The target is a DUF2188 domain-containing protein from Bacillus, with the sequence: MSKNNELWMVYEHELGLIGVYDNEDEANLAYERTKDNLNEDTQINENEIYGDERVILAKVKKDYHSFDTEELEMKENDNGIEEKSDATLWDFKEDTYK

The starting design is a 63-residue minibinder: SNSEKIKAYQLANVRKIIPELQELLKKVYDDDPESLSKREKVKIIKLIRYLKENEDEVKEYLQ

Folding the sequences together gives this model.
């Protein structure tokens, strides 16, 4: 089975990040549902808008993020010798998508 | 994996949404409910719908 390394997002102006999806069909369904919800919410708001209404379907190209490594931070003990602490070292990495 | 990343994004947004709903509901219970704007009233509906659609992440947040 071929793997499609894609990541998609749906954003709504007031709720923020609706969801993240690893296939286009699932993202499209969420986008359409979010548009329907926005239309319904506008009807509940007596068919008035505020002017900032927006739903975005986006394809993610890059994601630069932090993560905890499996390595432990080194600290100096009472004898001046380095040893592993209880704290996990963190780092950053960049993920790239098609 | 993308599965773990997707879950993390969903949980992060639920963690944002729940305090927003709690703040609006606090206005209803502690203040004058008539102080809510029309926009705030619609937002409560939207936030509740979002949380219902993401029930699994809400349960994880509450543990």
């Amino acid at each position: 089975m071929s793997k499609n390394n894609e990541l998609w997002m749906v954003y709504e102006h007031e709720l923020g990040l609706i969801g993240v999806y690893d296939n286009e069909d699932e993202a499209n369904l969420a986008y359409e549902r979010t548009k329907d919800n926005l239309n319904e919410d506008t009807q509940i708001n007596e068919n008035e808008i505020y002017g900032d209404e927006r739903v975005i379907l986006a394809k993610v190209k890059k994601d630069y993020h932090s993560f905890d490594t499996e390595e432990l931070e080194m600290k100096e003990n009472d004898n001046g010798i380095e040893e592993k602490s209880d704290a996990t070292l963190w780092d950053f990495k960049e993920d790239t998508y098609k | 994996s993308n599965s773990e990343k997707i879950k993390a994004y969903q949980l992060a947004n639920v963690r944002k949404i729940i305090p927003e709903l709690q703040e609006l509901l606090k206005k209803v219970y502690d203040d004058d409910p008539e102080s809510l704007s029309k926009r705030e009233k619609v937002k409560i509906i939207k936030l509740i719908r979002y949380l219902k659609e993401n029930e699994d992440e809400v349960k994880e947040y509450l543990q």

The site is a hydrophobic patch with acidic surroundings. Target L15 and L17, in a loop, lead into a strand bearing I18, V20 and Y21. Nearby lie target E12 and E14, a helix carrying N37, D41 and N45, and further carboxylates at E46, E48, D52, D63 and D95. The binder's first helix presents K5, I6, Y9, N13 and I17 to this surface, and its second presents K38, R39, V42, K43, K46, R49 and Y50. All structures and binding effects described here are computed, and none has been measured.

Variant L47S behaves as an improved binder in the prediction. Position 47, on the second helix, only grazes target L15, whether it holds leucine or serine. Its neighbour, binder K46, gains a salt bridge with target D41. That may contribute, but the contacts of position 47 itself do not explain the gain. The change is carried forward in the running best.

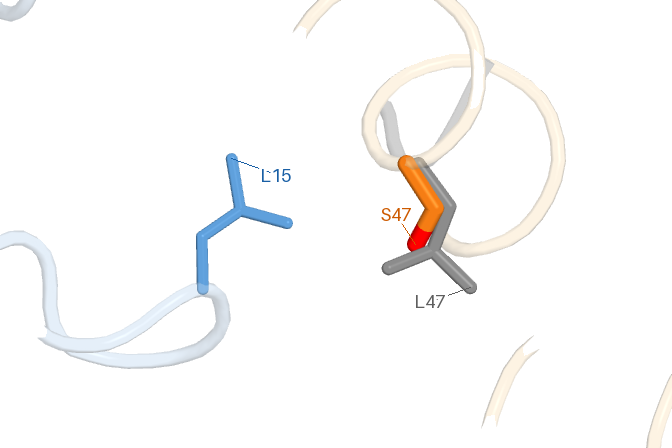
L47S beside target L15, with the old side chain in gray, the new one in orange and the target in blue. Only one of the repeated predictions is pictured each time, with dashes for its possible hydrogen bonds; a bond that most other predictions lack is treated as absent in the text.

N13V + R49K is predicted to be strongly detrimental to binding, relative to the running best. Binder N13 lies against target L17 and hydrogen-bonds to the backbone of target L15 and L17. Valine touches target I18 instead, and its side chain cannot form such bonds. On the second helix, K49 keeps the arginine's salt bridge to target D41 and adds one to E40, but gives up contact with N37. Binder K46 also loses its pairing with target E14. The missing backbone bonds are a plausible cause, although the two changes are not separated. Neither is kept.

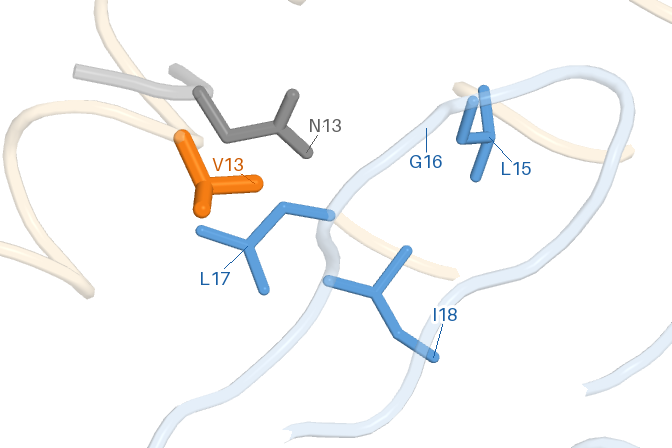
N13V with target L15, G16, L17 and I18.

If N13Q + V42L is introduced, binding to the target is expected to improve. Glutamine retains an amide, and with it the hydrogen bonds to the backbone of target L15 and L17. Binder V42 rests on D41 and N45 of the target helix, and the longer leucine reaches I44 as well. Binder Y50 meanwhile moves its hydrogen bond from the backbone of target L17 to that of I18. Fuller packing with the polar bonds preserved is a reasonable reading, but the credit belongs to the pair, and both enter the running best.

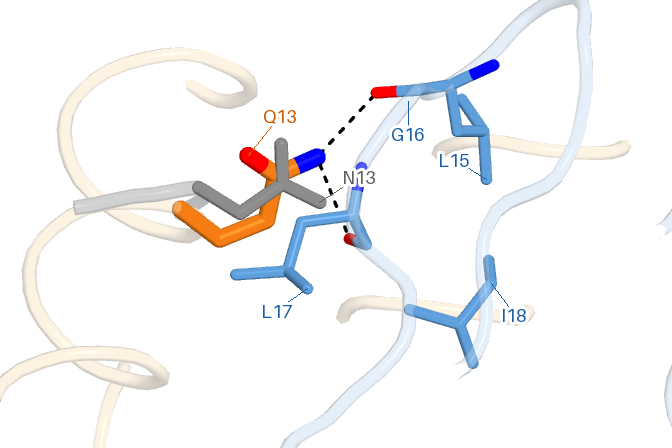
N13Q with target L15, G16, L17 and I18.

A8K, applied to this binder, yields a predicted equivalent of the running best. Neither alanine nor lysine at this first-helix position makes a lasting contact with the target. Extra positive charge appears to offer little without a partner, even against an acidic protein. The running best is unchanged.

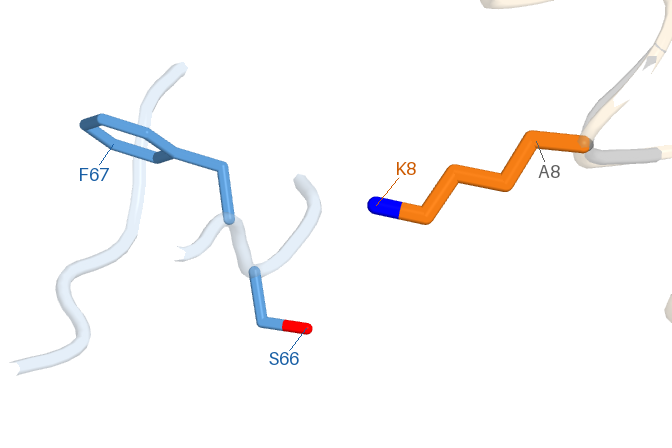
A8K with target S66 and F67.

Variant I6F + I17V + S47A + Y50F is modelled as a compromised binder. F6 covers the same target residues as the isoleucine did, namely L7, V20, Y21 and D22, and A47 remains at the fringe of target L15. The shorter V17 no longer reaches that leucine. Binder F50 still lies on target L15 and I18, but lacks the hydroxyl that bonded to the I18 backbone, which binder Q10 now engages. Reduced cover of target L15 may matter, though no single change can be blamed. All four are dropped.

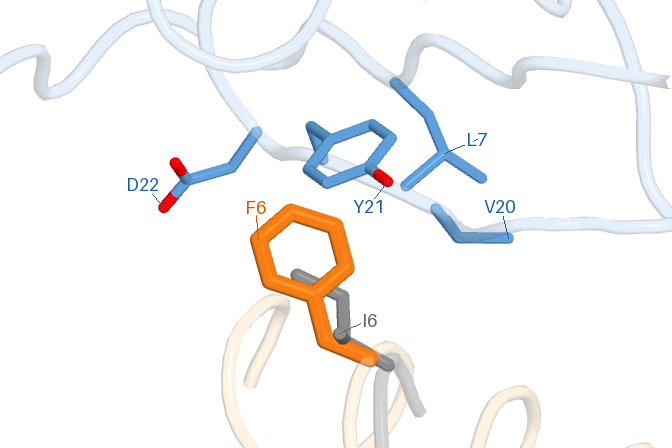
I6F with target L7, V20, Y21 and D22.

R39I + Y50D is predicted to be highly detrimental to binding. Binder R39, early in the second helix, forms salt bridges with target E14 and D52 and lies against the target's own Y50. Isoleucine preserves only the packing. At binder position 50, aspartate still touches target L15 but loses both the packing and the hydrogen bond at target I18. The pair removes a positive charge from an acidic region and sets a negative one beside hydrophobic side chains, and either could be costly. The variant is set aside.

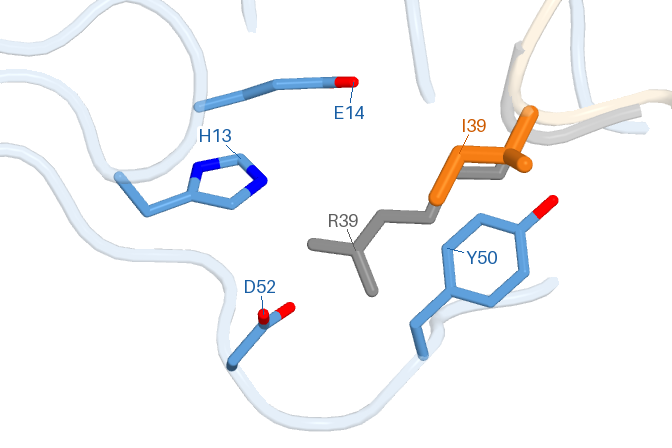
R39I with target H13, E14, Y50 and D52.

If L42E is introduced, binding is expected to weaken. The leucine's packing against target D41, I44 and N45 gives way to a carboxylate close to that of D41. The glutamate does hydrogen-bond to target Y50, but binder K38 loses its salt bridges with target E46 and E48. Because this change is made alone, the decline can be assigned to position 42, probably through charge repulsion and lost hydrophobic contact. Leucine stays.

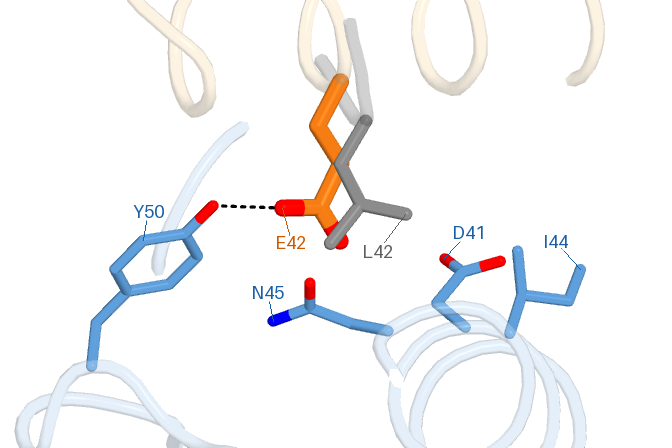
L42E with target D41, I44, N45 and Y50.

D31N yields a binder computed to be on a par with the running best. Position 31 lies at the end of the first helix, and neither the acid nor the amide engages the target. Removing a negative charge so far from the site seems to matter little, and the change is not adopted.

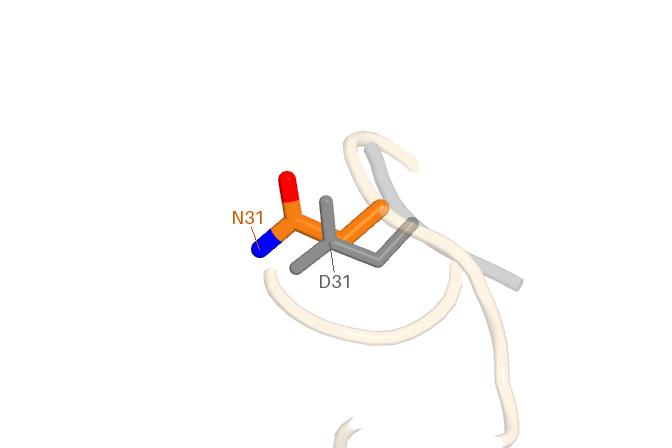
D31N, with no target residue near enough to be drawn.

Variant K46R + E53A behaves as a poorer binder in the prediction. Arginine reproduces the contacts of binder K46, pairing with target E12 and D41 and lying against E14, L15 and D41. Alanine at position 53, farther along the second helix, abandons a salt bridge with target R33. That loss is the more visible explanation, but a cost from fitting the bulkier arginine cannot be excluded. The binder retains K46 and E53.

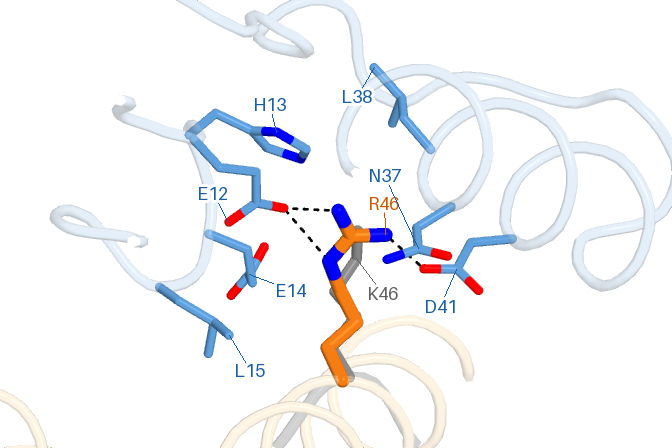
K46R with target residues including E12, E14, L15 and D41.

K5T + Q13N is predicted to be neutral for binding, relative to the running best. Binder K5 forms salt bridges with target D63 and D95 and hydrogen bonds with H65 and Y97, whereas threonine only brushes this region. N13 bonds to the backbone of target L17, but here not to that of L15. Elsewhere, binder Y9 gains contact with target M9, binder K43 pairs with target E14, and binder Y50 bonds to the target L17 backbone. These gains may offset the losses, so a well-connected residue need not be indispensable. The running best stands.

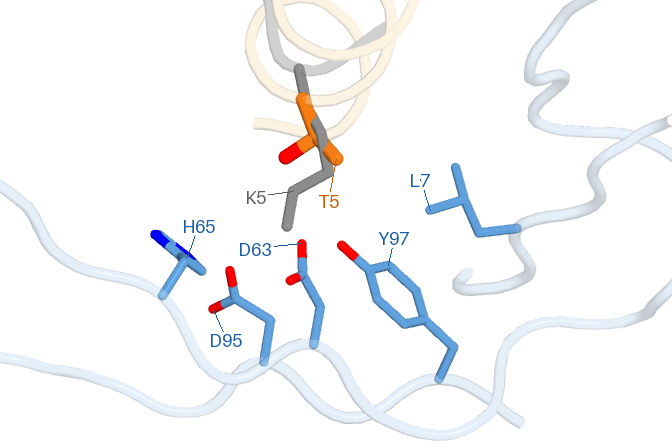
K5T with target L7, D63, H65, D95 and Y97.

If K46Y + Y50F is introduced, binding is expected to weaken greatly. Tyrosine occupies the place of binder K46 among target E12, E14, L15 and D41, and even hydrogen-bonds to D41, but a neutral ring cannot replace the salt bridges. Binder F50 again loses the bond to the target I18 backbone, and binder L42 loses contact with target I44 and N45. The result suggests that this cluster of acids favors a positive partner, although the effect of K46Y is not isolated. Neither change is retained.

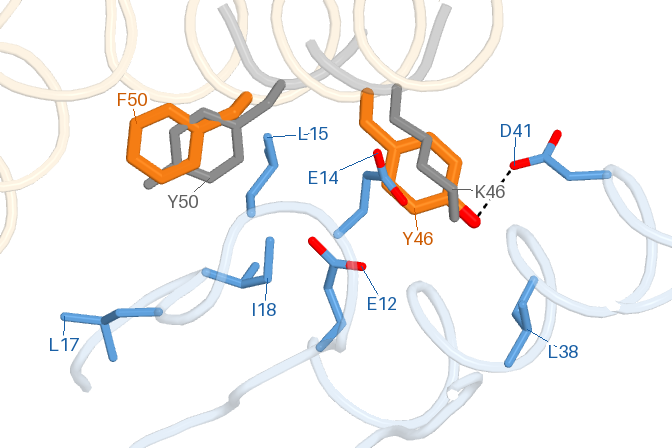
K46Y + Y50F with target E12, E14, L15, L17, I18, L38 and D41.

K5H + I17G + K46M + E53Y, applied to this binder, yields a much looser predicted complex. H5 hydrogen-bonds to target D63 and touches H65, M46 lies on target E14, L15 and D41, and Y53 rests against target R33. All three positions thus stay in contact while losing their salt bridges. G17 gives up contact with target L15 and may also make the first helix less stable. Filling the space without matching the charges appears insufficient, though the loss cannot be apportioned. The variant is discarded.

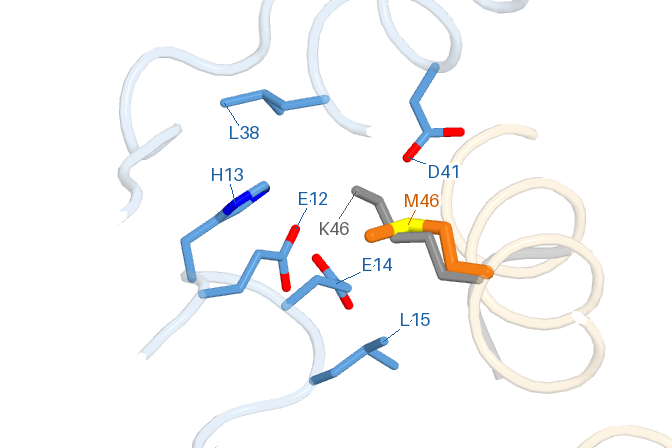
K46M with target E12, H13, E14, L15, L38 and D41.

Variant V28A is modelled as equivalent to the running best. Position 28, late in the first helix, has no persistent contact with the target before or after it is shortened, which is consistent with the neutral result. Valine remains.

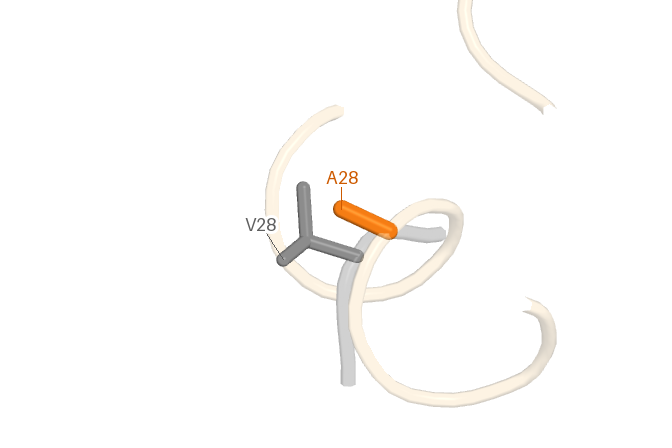
V28A, with no target residue close enough to appear.

S47L is expected to be neutral for binding the target. The restored leucine settles against target L15, which serine only skims, and binder K43 gains a salt bridge with target E14. This reverses a change that was favorable in the starting design, yet carries no evident penalty. The effect of position 47 may therefore depend on the surrounding sequence, which now includes Q13 and L42. The running best keeps serine.

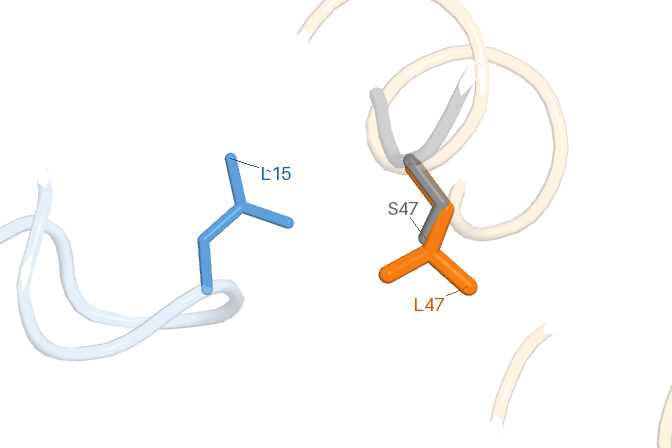
S47L beside target L15.

If A8K + R15K + P19G + D32G is introduced, binding is predicted to improve. The first three positions lie in the first helix and the fourth in the loop after it, and none holds a steady contact with the target in either form. The new contacts arise on the second helix, where binder I45 meets target I44 and binder E53 hydrogen-bonds to target N37. Replacing a helical proline and making the loop more flexible might let the helices settle differently, but this is conjecture. A8K was neutral alone, and the others are not tested separately. All four are carried forward.

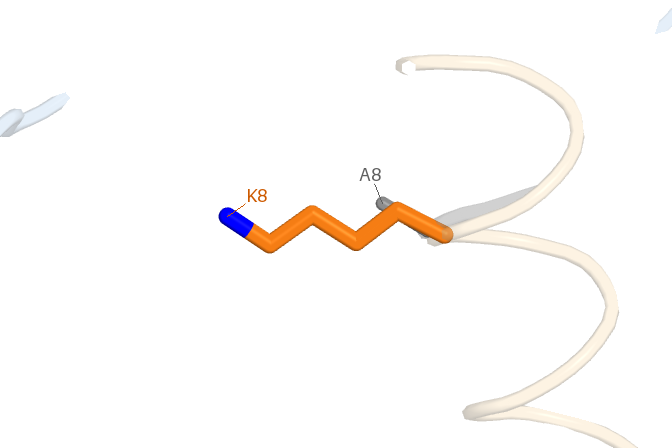
A8K, with no target residue within drawing distance.

S3M + Q10V + K38Y + R49Q yields a binder computed to be far looser than the running best. Position 3 stays out of contact, while V10 loses the glutamine's hydrogen bond to the backbone of target V20. Y38 still touches target N45 but cannot form the lysine's salt bridges with E46 and E48. Q49 loses the arginine's contact with target N37 and its pairing with D41, and binder L42 parts from target I44 and N45. A broad loss of hold along the target helix may account for much of the decline. None of the changes is kept.

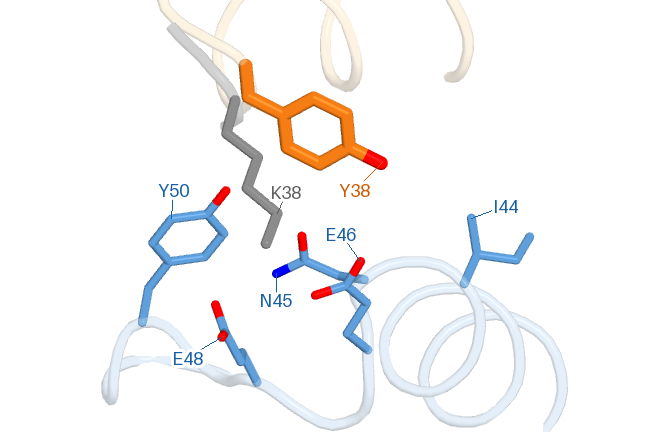
K38Y with target I44, N45, E46, E48 and Y50.

Variant K38N + Y50F behaves, in the prediction, much like the running best. N38 loses the salt bridges with target E46 and E48 and makes only glancing contact. Binder F50 keeps its ring on target L15 and I18 without the backbone bond, and binder I45 leaves target I44. The contacts do not explain why these losses are tolerated. The result does suggest that neither the charge at 38 nor the hydroxyl at 50 is essential, and it cautions against blaming them for earlier declines. The variant is not adopted.

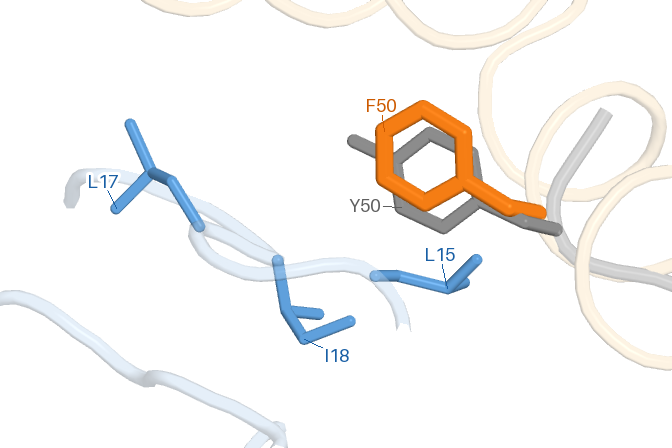
Binder Y50F with target L15, L17 and I18.

The best design overall carries A8K + N13Q + R15K + P19G + D32G + V42L + L47S. It is predicted to bind far better than the starting design, and its interface is modelled with confidence.

Its sequence is: SNSEKIKKYQLAQVKKIIGELQELLKKVYDDGPESLSKREKLKIIKSIRYLKENEDEVKEYLQ

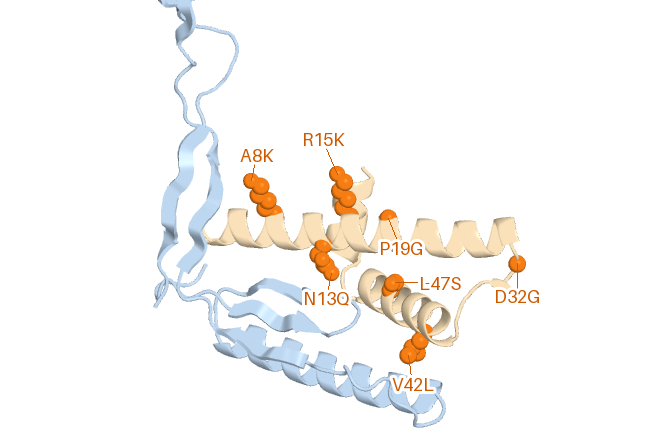
The final complex, with the target in pale blue, the binder in pale orange and side chains that differ from the start as orange spheres.

Against this target, the predictions favor a binder that covers the hydrophobic patch, bonds to its exposed backbone and meets the nearby acids with positive charge. On the first helix, binder I6 and Y9 cover the region around target V20, and I17 reaches target L15. Position 13 suits an amide, glutamine or asparagine, that can bond to the target loop, and binder Q10 adds a similar bond to the strand. On the second helix, the favored residues are a hydrophobic leucine at 42, an aromatic ring at 50, basic side chains at 39, 46 and 49, and a glutamate at 53 facing target R33. Lysine is the best-supported choice at 46. The charges of binder K5 and K38 appear more dispensable, and position 47 accepts serine or leucine.

The predictions most directly disfavor an acid at binder position 42, beside target D41. From combined changes, and so less certainly, they also disfavor an acid at 50, valine at 13, a smaller side chain at 17 and neutral replacements at 39, 46, 49 or 53. Positions outside the interface remain worth varying, since a group of such changes can improve predicted binding without touching the target.